A minibinder against a bacterial LysR substrate-binding domain

Target sequence: MALRYGSSTDANIYGLKICNVPRFVCATQEYIDKHGEPLHPHDLPCHNGLVYQLSDIIHDVWEFSKDGMDFKIKVSENRASNDGDLVRRWCVAGQGIASKSGLDMPNELLNDRVVRLLPDFELKPTELWFIFPSRQSITPVAQLLRDMLRKKTAEVLHSLIEKGLVDKSVLL

Starting binder sequence: MSKEEQERVLKEILNETTEEFKEPVKEWLNVLRRAVFVFQIDSKEELLEMGREIYKQLIADKKAKQ

Folding the sequences together gives this model.
């Protein structure tokens, strides 16, 4: 069993949904002061991209929407890792622009250590799931942990809503 | 919370578990390690309480299967 970001459409995975997850493009103010602020997704290839890599797949295409229009941007990968904590640490260290879940860096977003970029453009949201190899492995202890995680994520999402970073609809 | 502090808390939870439950508790603590990282849980007391509730529930689940 594991915690995983993803869609509920995976056919071979048993799961308990924890919450909806907002996603952000973000960087430190120090990075922005040195390299300029991107004003459009088309500006991102000129910046240091901090990207997630899963196996042989580099997640260097970021998808934005605004007013019903879609933008698929291949960012310039400056650094890539299959370790999401390392990508977060690179971002917090001011080494580039990352695409991250709002749950990955809540304190840094809330205390302005990192700032959301391109606020007029929406990254596709995701979901957090607790996943299991079988339905029989969804035991009372699994449901207890799901409930603990739902409570914790709700606290974080409420804080992000109060700061104006996400809409209340994320809680639906 | 440092990784060293996190591991001290998780070891404390394991030291409180009976031999029968050591392995199932270890498995669930691995899930909890990821939750600490993902949600940046910064309270030793919160992490300790979560681990103790998991252990308590595992005991209750076994009693219910008698």

The target was a bacterial protein containing a LysR substrate-binding domain. Its site combined a largely hydrophobic helix face (P140, V141, L144, L145, M148, L149) with nearby strand residues, bordered by charged groups such as D85 and K152. The 66-residue binder met it with its second and third helices and the loop between them. All structures and outcomes here are computed predictions, untested by experiment.

The first candidate combined R34V, E53Q and Q57P. In the binder, R34 had grazed target L3, E53 had rested on M148, and Q57 had lain against P140, V141 and L144. Where these swaps were made, predicted affinity fell steeply. No reliable pose emerged. Proline probably disrupted the third helix, although the swaps were not tested separately.

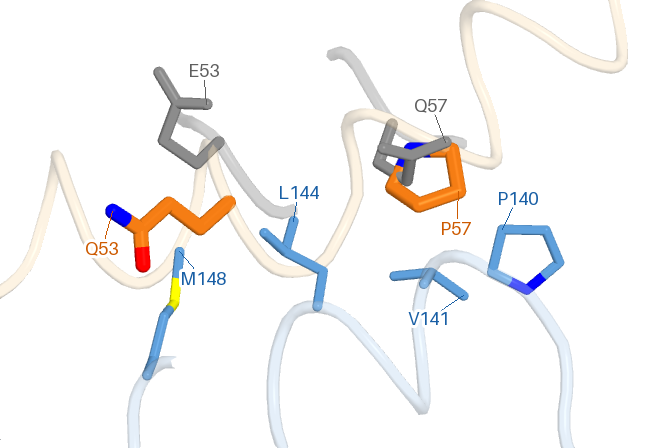
Q57P and E53Q overlaid on the earlier pose near target P140, V141, L144 and M148, with old side chains gray, new ones orange and target residues blue. Only one of the repeated predictions is pictured each time, with dashes for its possible hydrogen bonds; a bond that most other predictions lack is treated as absent in the text.

The next candidate made the loop swaps A35V and Q40H. A35 had brushed target L3 and L149, and Q40 had leaned on P106. Provided both were present, the modelled hold stayed about the same. V35 settled on L149 and H40 hydrogen-bonded to the backbone of target D104, but binder D61 lost its bond to the V141 backbone. Gains and losses may have cancelled, and the starting design remained the current lead.

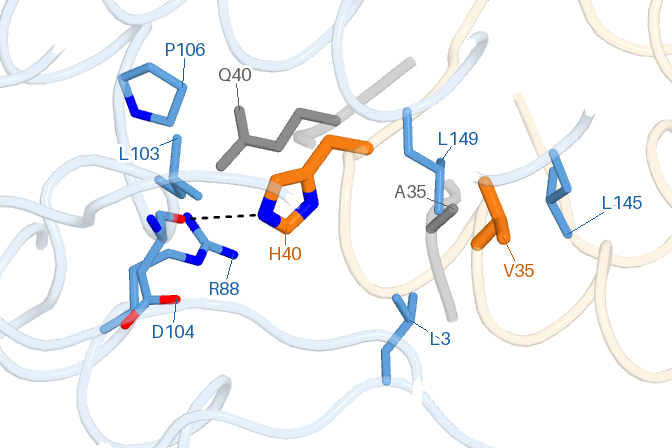
Q40H and A35V beside target L3, D104, P106 and L149.

L58H changed a third-helix leucine that sat against target V141. With it in place, predicted binding was far weaker than for the current lead. Histidine still reached V141 and binder Q40 gained a hydrogen bond to target N107, but D61 lost its backbone bond. A polar ring apparently made a poor partner for valine.

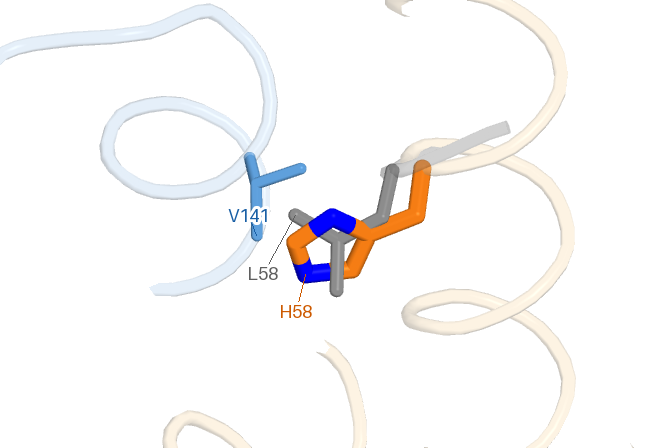
L58H beside target V141.

W28Y and D61E came together. W28, in the second helix, had covered target M1, F130, V141, A142 and L145, while D61 had touched P140 and bonded to the V141 backbone. The pair strengthened predicted binding and became the current lead. Y28 gave up F130 but hydrogen-bonded to target T139, and E61 kept the backbone bond while adding packing against V141. Either the tyrosine hydroxyl or the longer acid could have been responsible.

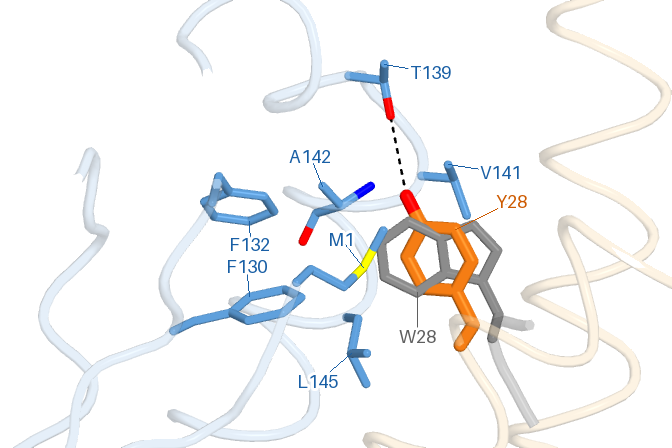
W28Y among target M1, F130, T139, V141, A142 and L145.

Another candidate carried V31R and E61R. V31, in the second helix, had nestled among target M1, L3, F130 and L145, and E61 had engaged P140 and V141. In brief, the prediction was far worse. The binder could not be placed with confidence. A long, charged side chain plausibly did not fit the hydrophobic hollow, and arginine at 61 could not accept a backbone hydrogen bond as glutamate could.

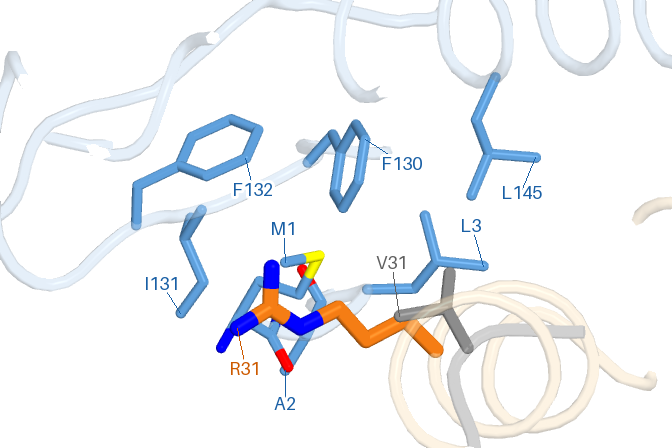
V31R overlaid on the earlier pose near target M1, L3, F130 and L145.

K3Q, E27L and L58T altered one residue in each helix. K3 had formed a salt bridge with target D85 while lying near R89, E27 had touched M1, and L58 had met V141. In this variant, the computed association was far weaker than in the current lead. Q3 made no lasting contact, and L27 and T58 only skimmed their partners. Losing the salt bridge and thinning the packing may both have contributed.

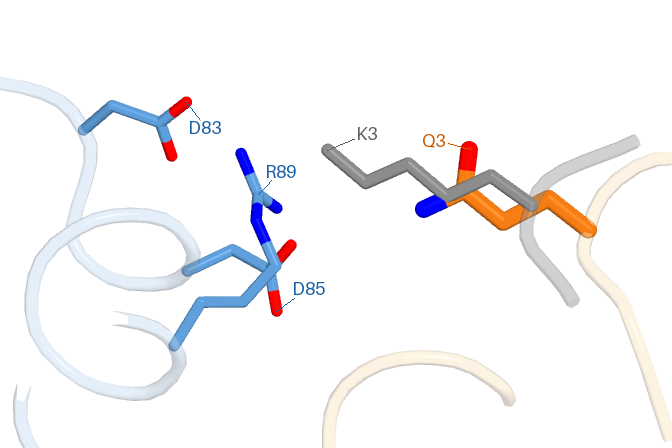
K3Q near target D83, D85 and R89.

F39Y added a hydroxyl to a loop phenylalanine that lay against target L128 and T153. Where this swap was made, predicted affinity was preserved, and the current lead stood. Y39 had no consistent target contact, suggesting that the ring's packing was dispensable.

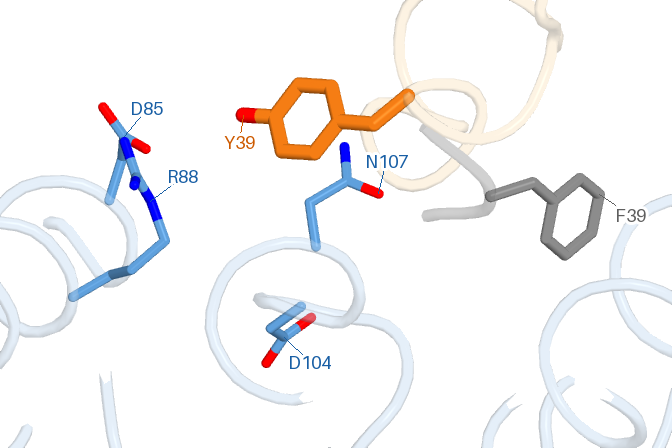
F39Y, with the old binder overlaid on the new pose, near target D85, R88, D104 and N107.

L32W and V38M enlarged two lightly engaged residues. L32, in the second helix, had grazed target L145, and loop residue V38 had brushed Y5, L103, D104 and P106. Provided both were present, the modelled hold loosened. W32 spread across L145, M148, L149 and K152, and M38 met Y5, while binder E53 lost M148. The added bulk may have disturbed neighbouring packing, but the contacts did not clearly explain the decline.

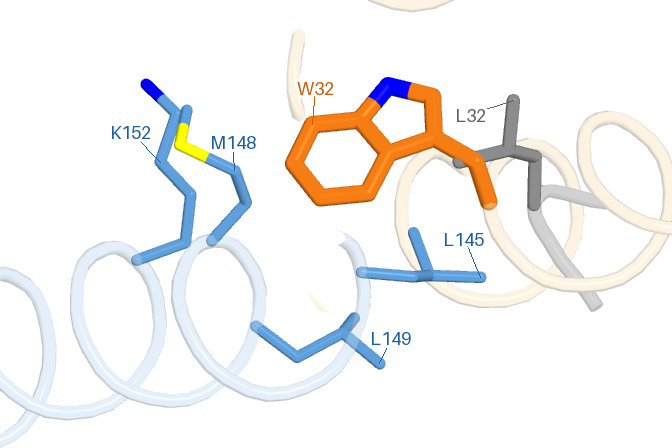
L32W beside target L145, M148, L149 and K152.

The following candidate joined Q40N, D42F and E49Q. In the loop, Q40 had hydrogen-bonded to target E108 and D42 to N107, while E49 in the third helix had no regular partner. With these in place, predicted binding was stronger, and the candidate became the current lead. The pose shifted: N40 bonded to target D85, F42 lay against L149 and K152, and Q49 remained unengaged. Covering leucine and the lysine's hydrocarbon stem with a ring plausibly helped, though no swap was isolated.

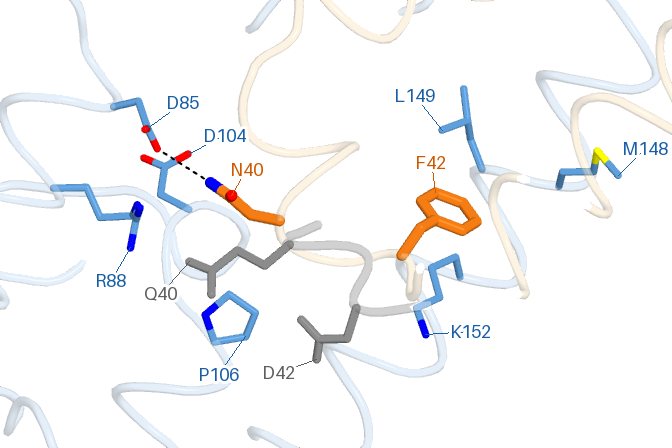
Q40N and D42F near target D85, R88, L149 and K152.

F42I then replaced that ring, which had covered target L149 and K152. The swap left predicted binding essentially as it was and was not kept. I42 retained only K152, while packing elsewhere rearranged. An aromatic side chain seemed unnecessary here.

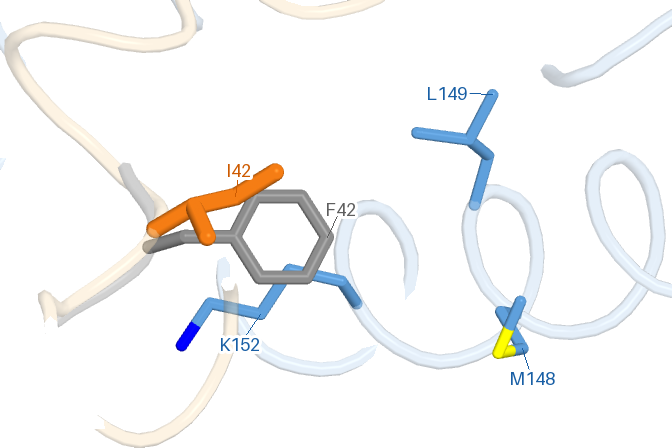
F42I beside target M148, L149 and K152.

V36D put an acid in place of a loop valine that rested on target D85. In a word, the prediction was better, and this became the current lead. D36 lay near target D83, a like-charge pairing that did not explain the gain. Elsewhere, binder Y28, V31 and N40 picked up target A142, L3 and R88 respectively, while some packing on L145 and L149 disappeared. The benefit may have come from reseating the loop.

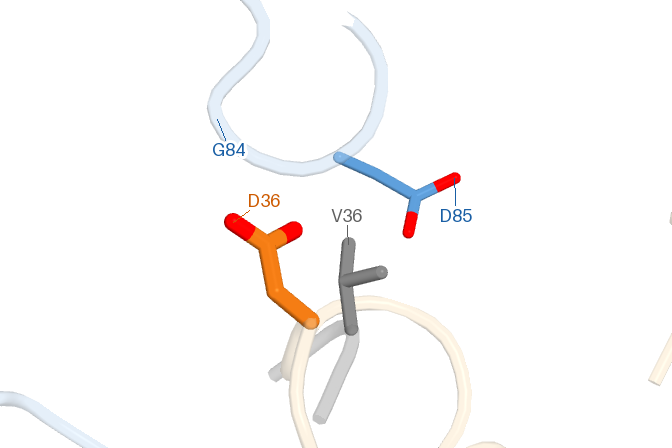
V36D beside target G84 and D85.

Y28L and F37L exchanged two rings for leucine. Y28 had touched target M1, V141 and A142 and bonded to T139, and loop residue F37 had contacted L3, L103 and L128. In this variant, the computed association was far weaker than in the current lead. L28 lost A142 and the hydrogen bond, and L37 lost L3. Leucine probably lacked the necessary reach at one or both positions.

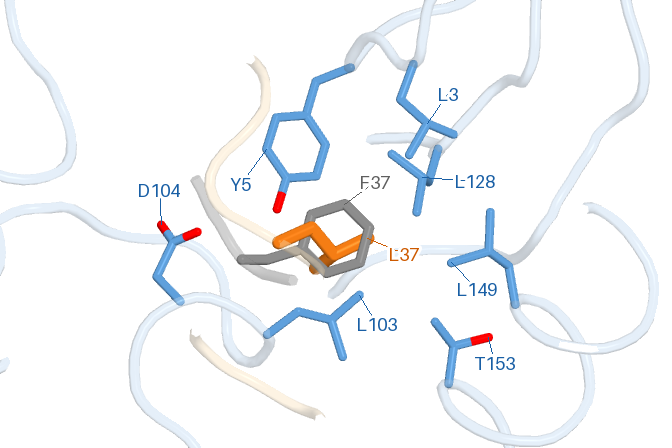
F37L among target L3, Y5, L103 and L128.

Next came D36L, V38R and L58R. D36 had neighboured target D83, V38 had skimmed L3, and L58 had rested on V141. Where these swaps were made, predicted affinity dropped sharply. L36 found no stable partner, R38 met target Y5, and R58 stayed on V141, while binder F37 left L3 and L103. Displacing F37 or placing charge against valine could have caused the loss.

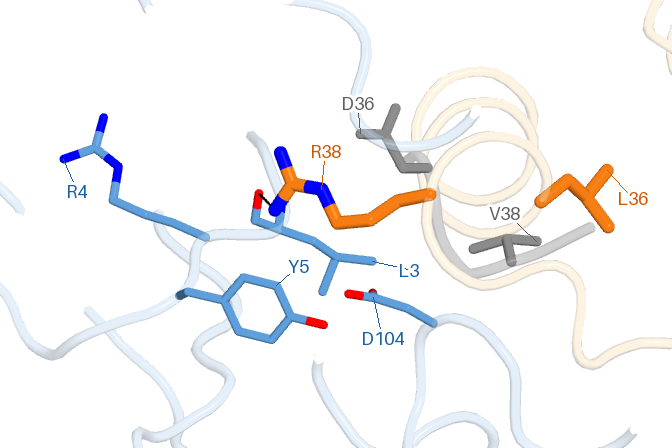
V38R and D36L, with the old binder overlaid on the new pose, near target L3, R4, Y5 and D104.

I41V, M50N and Q57D shortened three side chains. Loop residue I41 had touched target L103, P106, K152 and V156, with its backbone bonded to K152. In the third helix, M50 had met M148, and Q57 had met V141 and L144. Provided all three were present, the modelled hold loosened greatly. V41 lost L103, N50 stayed on M148, D57 lost V141, and binder E61 lost its backbone bond. Shorter or more polar groups likely covered this hydrophobic surface less well.

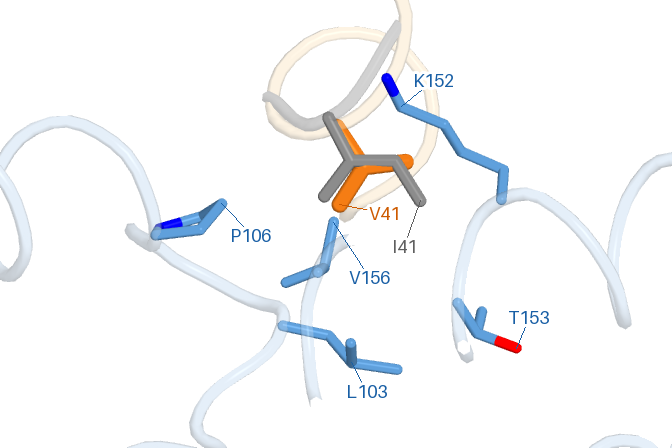
I41V among target L103, P106, K152 and V156.

D36V, F37Q and N40Q all fell in the loop. D36 had been near target D83, F37 against L3, L103 and L128, and N40 against R88 and D104, bonding to the latter's backbone. With these in place, predicted binding was far weaker than for the current lead. V36 had no persistent contact, Q37 merely brushed target G84 and D85, and Q40 bonded to D85. Vacating the hydrophobic patch probably added to the cost of reversing V36D.

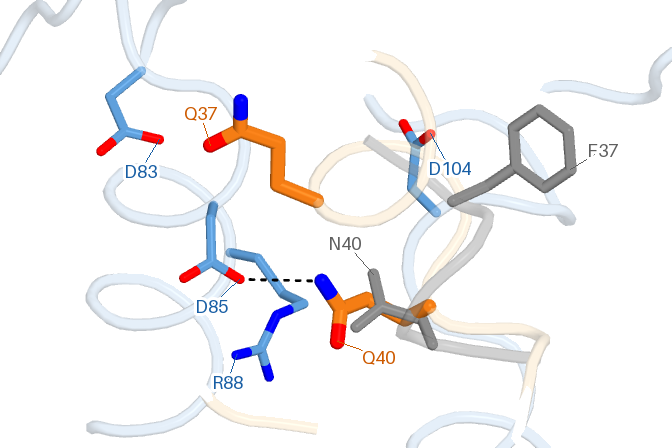
F37Q and N40Q, with the old binder overlaid on the new pose, near target D83, D85, R88 and D104.

F37Q was also combined with F42E and E61D. F37 had occupied the same patch, F42 had covered target L149 and K152, and E61 had touched P140 and bonded to the V141 backbone. Together the swaps greatly weakened predicted binding. The pose moved, Q37 and E42 only grazed target D104 and N107 respectively, and binder Y28 lost its bond to T139. D61 kept the glutamate's contacts, making the missing hydrophobic groups the likelier cause.

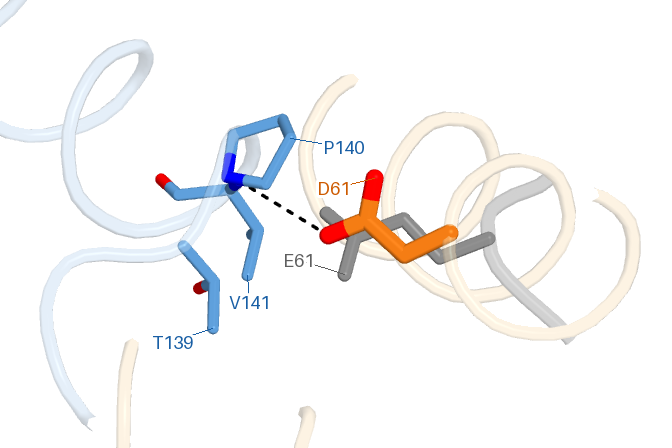
E61D beside target T139, P140 and V141.

A35R and F42L changed a loop alanine that touched target L3 and the ring lying on L149 and K152. In a word, the prediction was worse. R35 stayed against L3 and bonded to its backbone, L42 kept only K152, and binder Y28 and V31 lost A142 and L3 respectively. Since isoleucine had been tolerated at 42, crowding by arginine was a plausible but unproven cause.

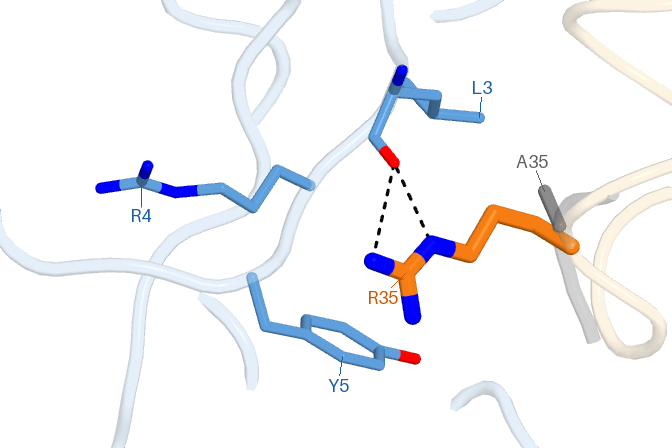
A35R beside target L3, R4 and Y5.

The best design overall carried W28Y, V36D, Q40N, D42F, E49Q and D61E. It was predicted to bind far better than the start, with a confidently modelled interface.

Final binder sequence: MSKEEQERVLKEILNETTEEFKEPVKEYLNVLRRADFVFNIFSKEELLQMGREIYKQLIAEKKAKQ

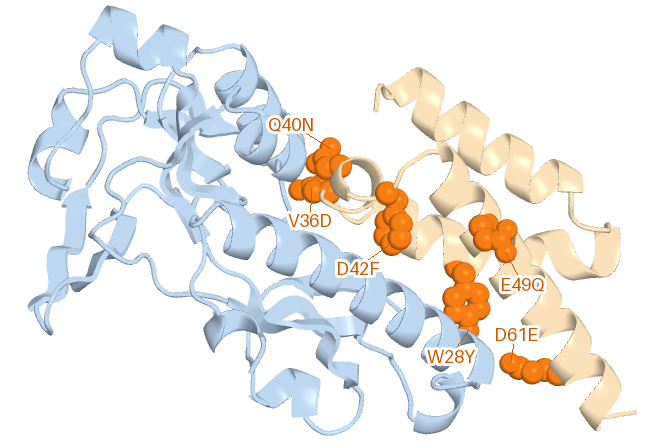
The final complex, with the target pale blue, the binder pale orange and side chains that differ from the start as orange spheres.

The predictions favored broad hydrophobic coverage secured by well-placed hydrogen bonds. In the binder's second helix, that meant tyrosine at 28 reaching target T139 and a compact nonpolar residue at 31. In the third, it meant methionine at 50 on target M148, glutamine at 57 and leucine at 58 on V141, and an acid at 61 for the V141 backbone. Binder E46 paired with target K152 but was never varied. The loop did best with phenylalanine at 37, isoleucine at 41 and a hydrophobic residue at 42, alongside asparagine at 40 and, for unclear reasons, aspartate at 36.

The predictions disfavored polar replacements for binder L58, smaller or polar ones for F37, proline in the third helix, and bulky additions at 31, 32 or 35. Most of these warnings came from combined swaps, so the contribution of each position remained an inference.